# Mutating a nanobody against an Mrr restriction endonuclease domain

The target is a bacterial type IV restriction endonuclease Mrr domain-containing protein.

Target sequence: MPELNDWDVPYSVIQFFCRALGGHDKVDSYNRIKDILFIITLKNGKVIKVLLVNEYALGLAAVLRARKEFHEAEYIVTGGNWNGYTPEAKDYGTKNSIGIFNVGEFFGALNWTDPKKYYKKNKHGDPVYSYKSA

Starting nanobody and first baseline, numbered sequentially: QVQLVESGGGLVQPGGSLRLSCVASGFISDNDIINWFRQAPGKEREFVAGVIIAFDSTYYADSVKGRFTVSRDDAKNTVYLQMNSLKPEDTGVYYCKRFSIETLEKLWGQGTQVTVSS

Computed backbone of the complex, before any changes:
């Protein structure tokens, strides 16, 4: 099996993300570079840069590594079912203007004027985050 | 061969509730993304809410968050949009859309009218 990235992101995760992006009504086009970095052009002309990872619990160490290796990434999105992030990783992203999401949240975020401010709400209006323990 | 039919629209007063249904003639696959859109007269169609079936992950436009809820009944091949605390600006034709991750096919329903008026 060829080695396509140093993050062990499986092709099935990448393929799902690519196909889902192609069907998103706010997405005009995308280019995938370095296997897991996505340059997404939105229909409003905005261009965003997204790193796709596959961490069950995307932690602060992984976010710091992502910033070092993919400094242009404005979003770090963890794919796969039921994946999420630690509170520390999310807090770091908020403080540094980096969107930290799982795939479902990222899809929701693209429908907002400022995707980095996106959060899910429960039926009572409270924020819900995809927190996981490392 | 799959068809989508929306229902449950109607006339309701501000503050009221409606529940829309999107029924698929085939089954809803784990490879589907189901979205609700709406279009008011003279305006562009806008996103309202959606679900990624594989992740059971729901998401909402900022204008409807906290008021609308997407749910589904897989046995009936139906996705619902529960709309609470309705406002006049929610008036429009509501459409459901199915996107298949597997086939890349996009399918729209015919729409159902929702009117929020005194």
């Amino acid at each position: 099996m060829p080695e396509l990235n140093d993050w062990d992101v499986p092709y099935s995760v990448i393929q799902f993300f690519c196909r889902a992006l192609g069907g998103h009504d706010k997405v005009d086009s995308y280019n995938r570079i370095k296997d897991i970095l996505f340059i997404i052009t939105l229909k409003n002309g905005k261009v965003i840069k997204v790193l796709l990872v596959n961490e069950y619990a995307l932690g602060l160490a992984a976010v710091l590594r992502a910033r070092k290796e993919f400094h242009e990434a404005e979003y770090i999105v963890t794919g796969g079912n039921w994946n999420g992030y630690t509170p520390e990783a999310k807090d770091y992203g908020t403080k540094n203007s980096i969107g930290i999401f799982n795939v479902g949240e990222f899809f929701g975020a693209l429908n907002w004027t400022d995707p980095k401010k996106y959060y899910k709400k429960n039926k009572h209006g409270d924020p819900v985050y995809s927190y996981k323990s490392a | 061969q799959v068809q989508l039919v929306e229902s449950g629209g109607g006339l309701v007063q501000p503050g009221g509730s409606l529940r829309l249904s999107c029924v698929a003639s085939g089954f809803i696959s784990d490879n589907d993304i189901i979205n609700w859109f709406r279009q008011a007269p003279g305006k562009e169609r806008e996103f309202v809410a959606g679900v990624i079936i594989a992740f059971d992950s729901t998401y909402y436009a900022d204008s409807v968050k906290g008021r609308f809820t997407v749910s589904r009944d897989d046995a009936k091949n139906t996705v619902y949009l529960q709309m609470n605390s309705l406002k006049p600006e929610d008036t429009g034709v509501y459409y459901c859309k199915r996107f298949s991750i597997e086939t890349l096919e996009k399918l729209w329903g015919q729409g159902t009218q929702v009117t929020v008026s005194s």

Every structure and every effect on binding described here comes from computation, not experiment.

## 1. F55T+K97E

The binder's F55, in CDR2, packs against target F16, G80, N81 and V103, while K97, in CDR3, forms a salt bridge with target D25. Placed in the baseline, F55T+K97E shifts predicted binding very unfavorably and is discarded.

No reliable pose emerges. Losing the aromatic ring and setting a negative charge near an aspartate are both plausible causes.

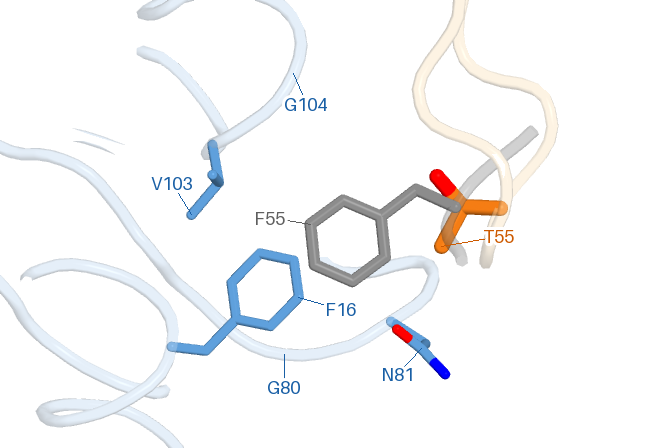
F55T laid onto the baseline pose, with the old side chain gray, the new one orange, and target F16, G80, N81 and V103 blue. Only one of the repeated predictions is pictured each time, with dashes for its possible hydrogen bonds; the text goes by what most predictions agree on, which may be fewer bonds.

## 2. A54R

A54, in CDR2, only grazes target F16 and N81. The A54R change seems to help predicted binding, and this mutant becomes the baseline.

R54 packs against target F16. Elsewhere, binder S57 gains a hydrogen bond to target K120, and binder I101 loses contact with target A20. Arginine probably reaches aromatic surface that alanine is too short to cover.

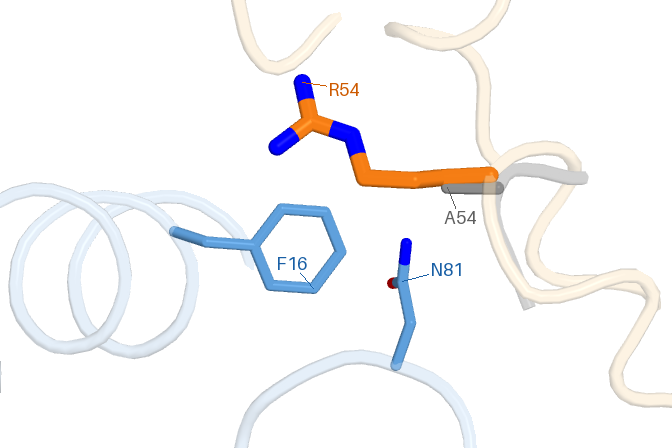
A54R beside target F16 and N81.

## 3. F99L

F99, in CDR3, rests against target R19 and G23. The predicted binding verdict for F99L is much worsened, so F99 stays.

The mutant has no dependable pose. Leucine is also hydrophobic, which suggests that the ring's size or flatness matters: glycine leaves the helix backbone exposed for a flat group to lie against.

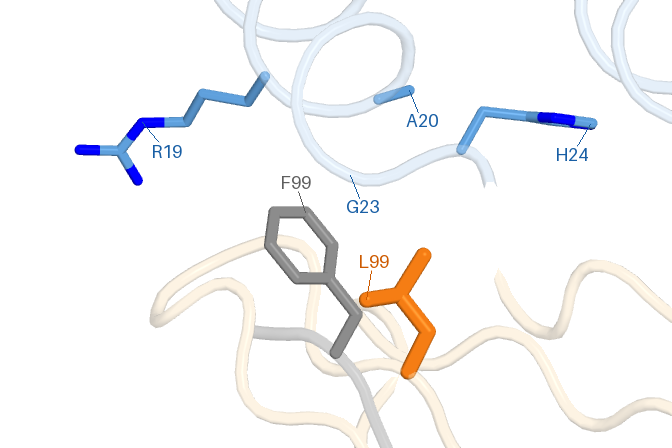
F99L with target R19, A20, G23 and H24.

## 4. I52R

I52, in CDR2, contacts target F107. What I52R does, in the prediction, is sharply reduce binding, and the baseline is unchanged.

The complex cannot be modelled with confidence. A long, charged side chain probably fits poorly in this nonpolar patch, where it would shed water without finding a countercharge.

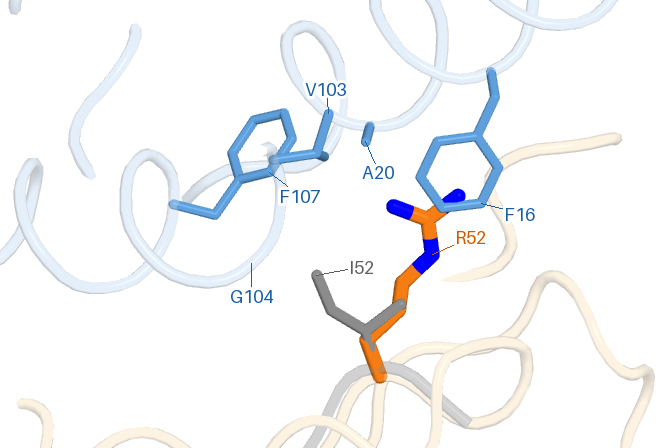
I52R laid onto the baseline pose, near target F16, V103 and F107.

## 5. S57D+I101V

S57, in CDR2, hydrogen-bonds to target K120. I101, in CDR3, packs against target F16 and R19 and makes a backbone hydrogen bond to the latter. Owing to S57D+I101V, the modelled complex strengthens greatly, and both mutations join A54R in the baseline.

D57 packs against target G104, while V101 keeps isoleucine's contacts and adds target A20. Binder I52 now touches target V103, binder Y59 touches target G104, and binder T58 forms a backbone hydrogen bond to target K120. The smaller valine may let the binder settle closer, but this mutant cannot apportion credit between the two mutations.

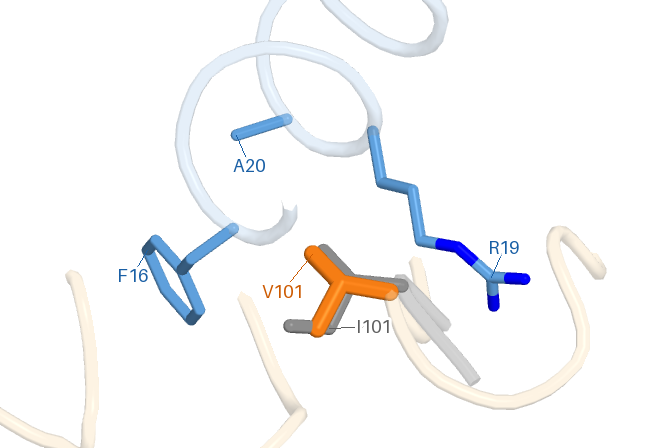
I101V with target F16, R19 and A20.

## 6. R54A

In the current baseline, R54 lies against target F16 and N81. Placed in that baseline, R54A moves predicted binding in a strongly unfavorable direction, so arginine is retained.

Alanine scarcely reaches either residue, and binder Y60 loses its packing on target K120. A salt bridge appears between binder D57 and target K120 but does not compensate. Arginine has now outperformed alanine in two backgrounds, supporting the inference that its reach matters.

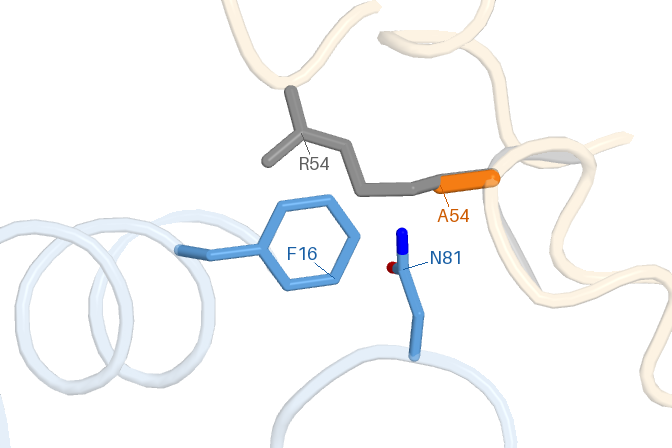
R54A beside target F16 and N81.

## 7. V101L

V101 packs against target F16, R19 and A20, with a backbone hydrogen bond to R19. The V101L change seems to hurt predicted binding badly and is dropped.

Leucine keeps all these contacts, and binder D57 pairs with target K120. However, binder I33 loses target A20, and binder I52 loses target F16 and V103. The longer side chain probably props the surfaces apart, at a cost to its neighbors.

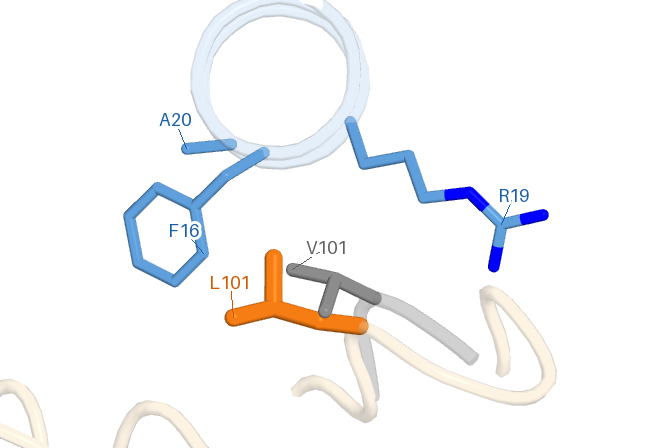
V101L with target F16, R19 and A20.

## 8. T58N+V101I

T58, in CDR2, makes a backbone hydrogen bond to target K120, and V101 sits against target F16, R19 and A20. The computed binding verdict for T58N+V101I is far worse, and neither mutation is kept.

N58 only brushes target Y118 and K120, and I101 no longer touches target A20. Binder I52 loses target F16 and V103, and binder Y59 loses target G104, although D57 gains its salt bridge. The resemblance to V101L suggests crowding at 101, but the lost hydrogen bond may also contribute.

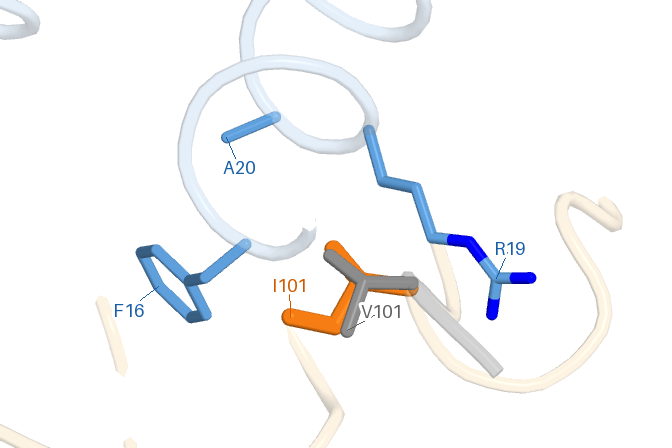
V101I with target F16, R19 and A20.

## 9. I33M+R54F

I33, in CDR1, touches target A20, and R54 touches target F16 and N81. What I33M+R54F does is lower predicted binding substantially, so the baseline stands.

The binder adopts a different pose, with M33 against target H24 and F107, and F54 making no consistent contact. An aromatic residue at 54 thus does not guarantee stacking on target F16. Either mutation could drive the rearrangement.

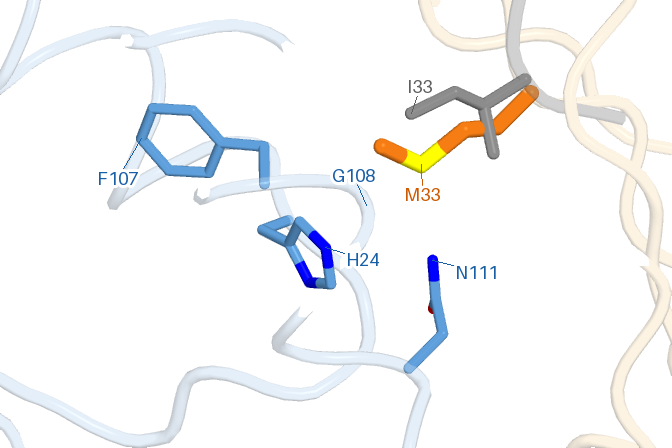
I33M, with the old binder laid onto the new pose, near target H24, F107, G108 and N111.

## 10. R54K+D57W

R54 covers target F16 and N81, while D57 meets target G104. Owing to R54K+D57W, the complex is expected to weaken greatly, and both mutations are set aside.

K54 retains only target F16. W57 spreads across target N102, V103 and G104, but binder Y60 loses a backbone hydrogen bond to target Y118. Lysine lacks arginine's flat guanidinium group, and tryptophan may be too bulky; their effects are not separated here.

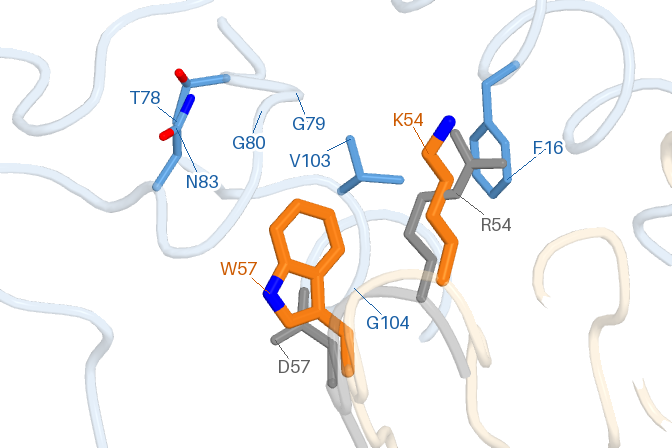
R54K+D57W near target F16, G80, V103 and G104.

## 11. I52L+F55R

I52 now packs against target F16, V103 and F107, and F55 against target F16, G80, N81 and V103. Introduced into the baseline, I52L+F55R shifts computed binding very unfavorably and is not carried forward.

No trustworthy pose is found. Arginine brings charge into a largely nonpolar cluster, and leucine moves the branch point of its neighbor. Either could disrupt the packing.

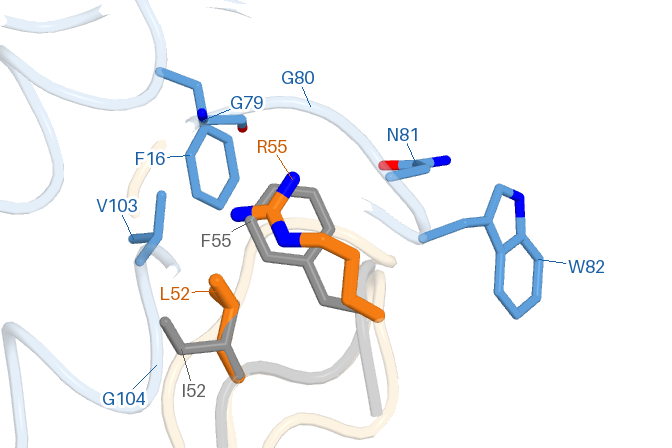
I52L+F55R laid onto the baseline pose, near target F16, G80, N81 and V103.

## 12. I52F+F55W

Binder I52 and F55 share contacts with target F16 and V103. The I52F+F55W change seems to do considerable harm to predicted binding, leaving the baseline in place.

W55 keeps phenylalanine's partners, while F52 touches target F16, G104 and F107 but not V103. Binder D57 pairs with target K120, and binder K97 gains packing on target D25. Yet binder I33 loses target A20, Y59 loses target G104, and T58 loses its hydrogen bond. Together, the larger side chains probably overfill the site.

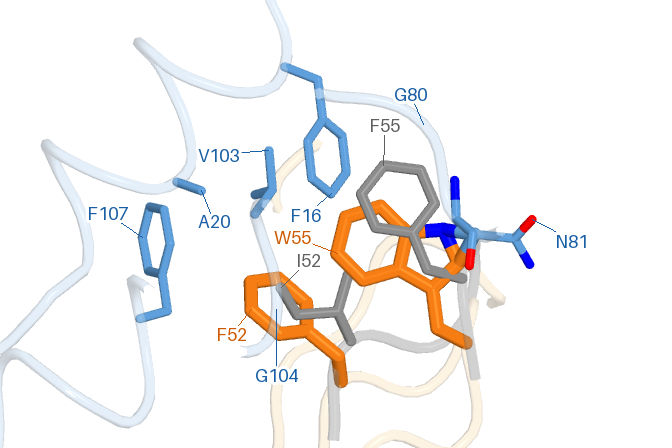
I52F+F55W with target F16, G80, N81, V103 and F107.

## 13. I52R+L104I

I52 lies among target F16, V103 and F107, and L104, in CDR3, packs against target R19. The predicted binding verdict for I52R+L104I is greatly worsened, and the mutant is rejected.

There is no convincing pose. I52R alone had that effect in an earlier baseline, so it is the likely cause, and little can be concluded about L104I.

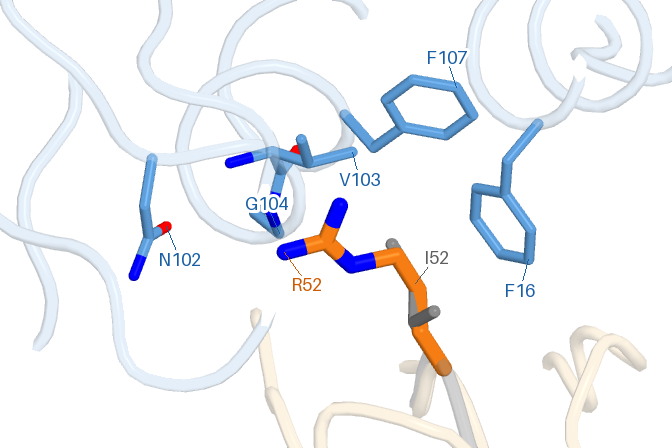
I52R laid onto the baseline pose, near target F16, V103, G104 and F107.

## 14. I52A+T58G

I52 supplies hydrophobic packing on target F16, V103 and F107, and T58 a backbone hydrogen bond to target K120. What I52A+T58G does is cut expected binding steeply, so both baseline residues remain.

A52 makes no persistent contact, and G58 merely skims target Y118 and K120. Binder D57 exchanges target G104 for the K120 salt bridge, and binder Y60 stops packing on that lysine. Alanine may leave a cavity, while glycine may loosen the backbone.

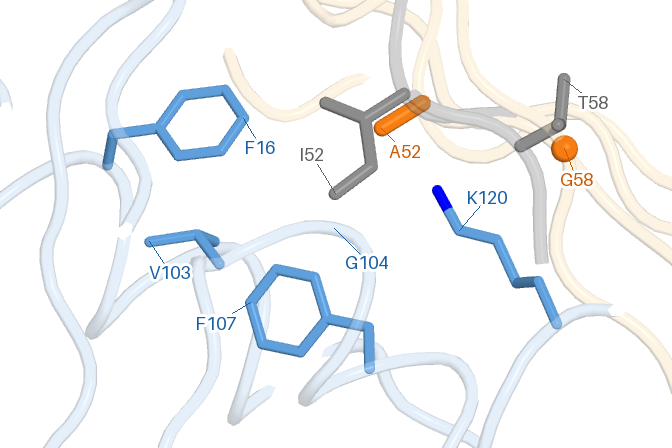
I52A+T58G with target F16, V103, F107 and K120.

## 15. D57S+V101M

D57 touches target G104, and V101 touches target F16, R19 and A20. Owing to D57S+V101M, the modelled complex weakens sharply, and neither mutation is adopted.

S57 recovers its hydrogen bond to target K120, and M101 keeps valine's contacts. However, binder I52 loses target F16 and V103, and binder Y59 loses target G104. This again fits crowding at 101, although removing the aspartate may matter too.

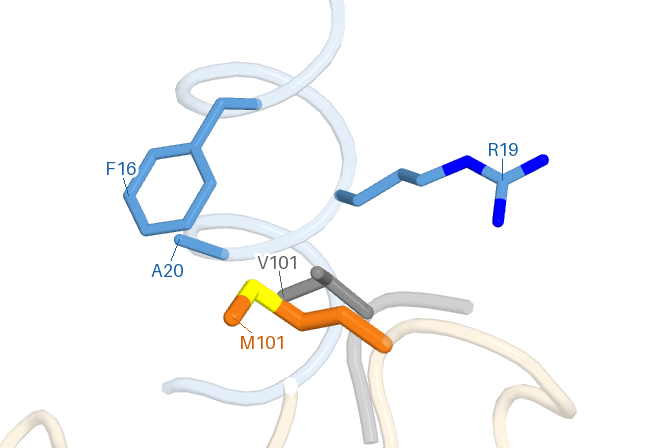
V101M with target F16, R19 and A20.

## The resulting design

The best design is mutant 5, carrying A54R+S57D+I101V. It has a confidently modelled interface and is predicted to bind far better than the starting nanobody.

Final sequence: QVQLVESGGGLVQPGGSLRLSCVASGFISDNDIINWFRQAPGKEREFVAGVIIRFDDTYYADSVKGRFTVSRDDAKNTVYLQMNSLKPEDTGVYYCKRFSVETLEKLWGQGTQVTVSS

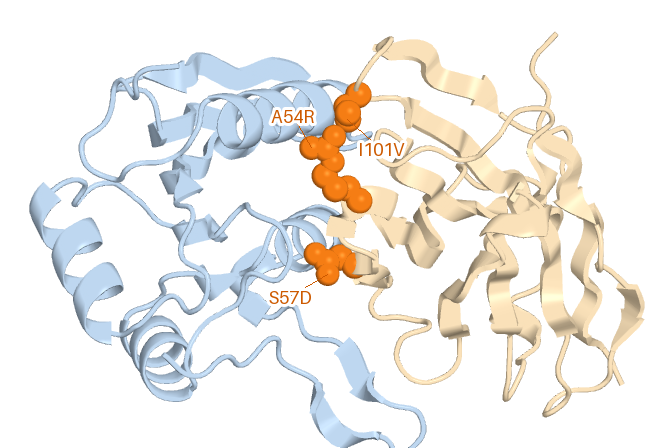
The final complex, with the target pale blue, the binder pale orange, and side chains that differ from the start as orange spheres.

## What this target wants

The predictions favor a closely fitted hydrophobic cluster over target F16, V103 and F107, supplied by binder I52 and F55, with a long arginine at 54 reaching target F16 and N81. Along the helix bearing target R19, A20 and G23, they favor a compact valine at binder position 101 and an aromatic ring at 99.

Around this core, the favored design has binder D57 and Y59 against target G104, backbone hydrogen bonds from binder T58 and Y60 to target K120, W112 and Y118, and binder K97 paired with target D25. These positions are never varied alone, so their preferences are less certain. Framework residues F37, F47, D62 and K65 also touch the target but remain untested.

The predictions discourage arginine at 52, alanine at 54, and leucine at 99 or 101. Paired mutations also caution against charge at 55 and against resizing the hydrophobic cluster. A new salt bridge is a poor substitute for fit: binder D57 pairs with target K120 in several mutants that lose packing elsewhere, and each is predicted to bind far worse.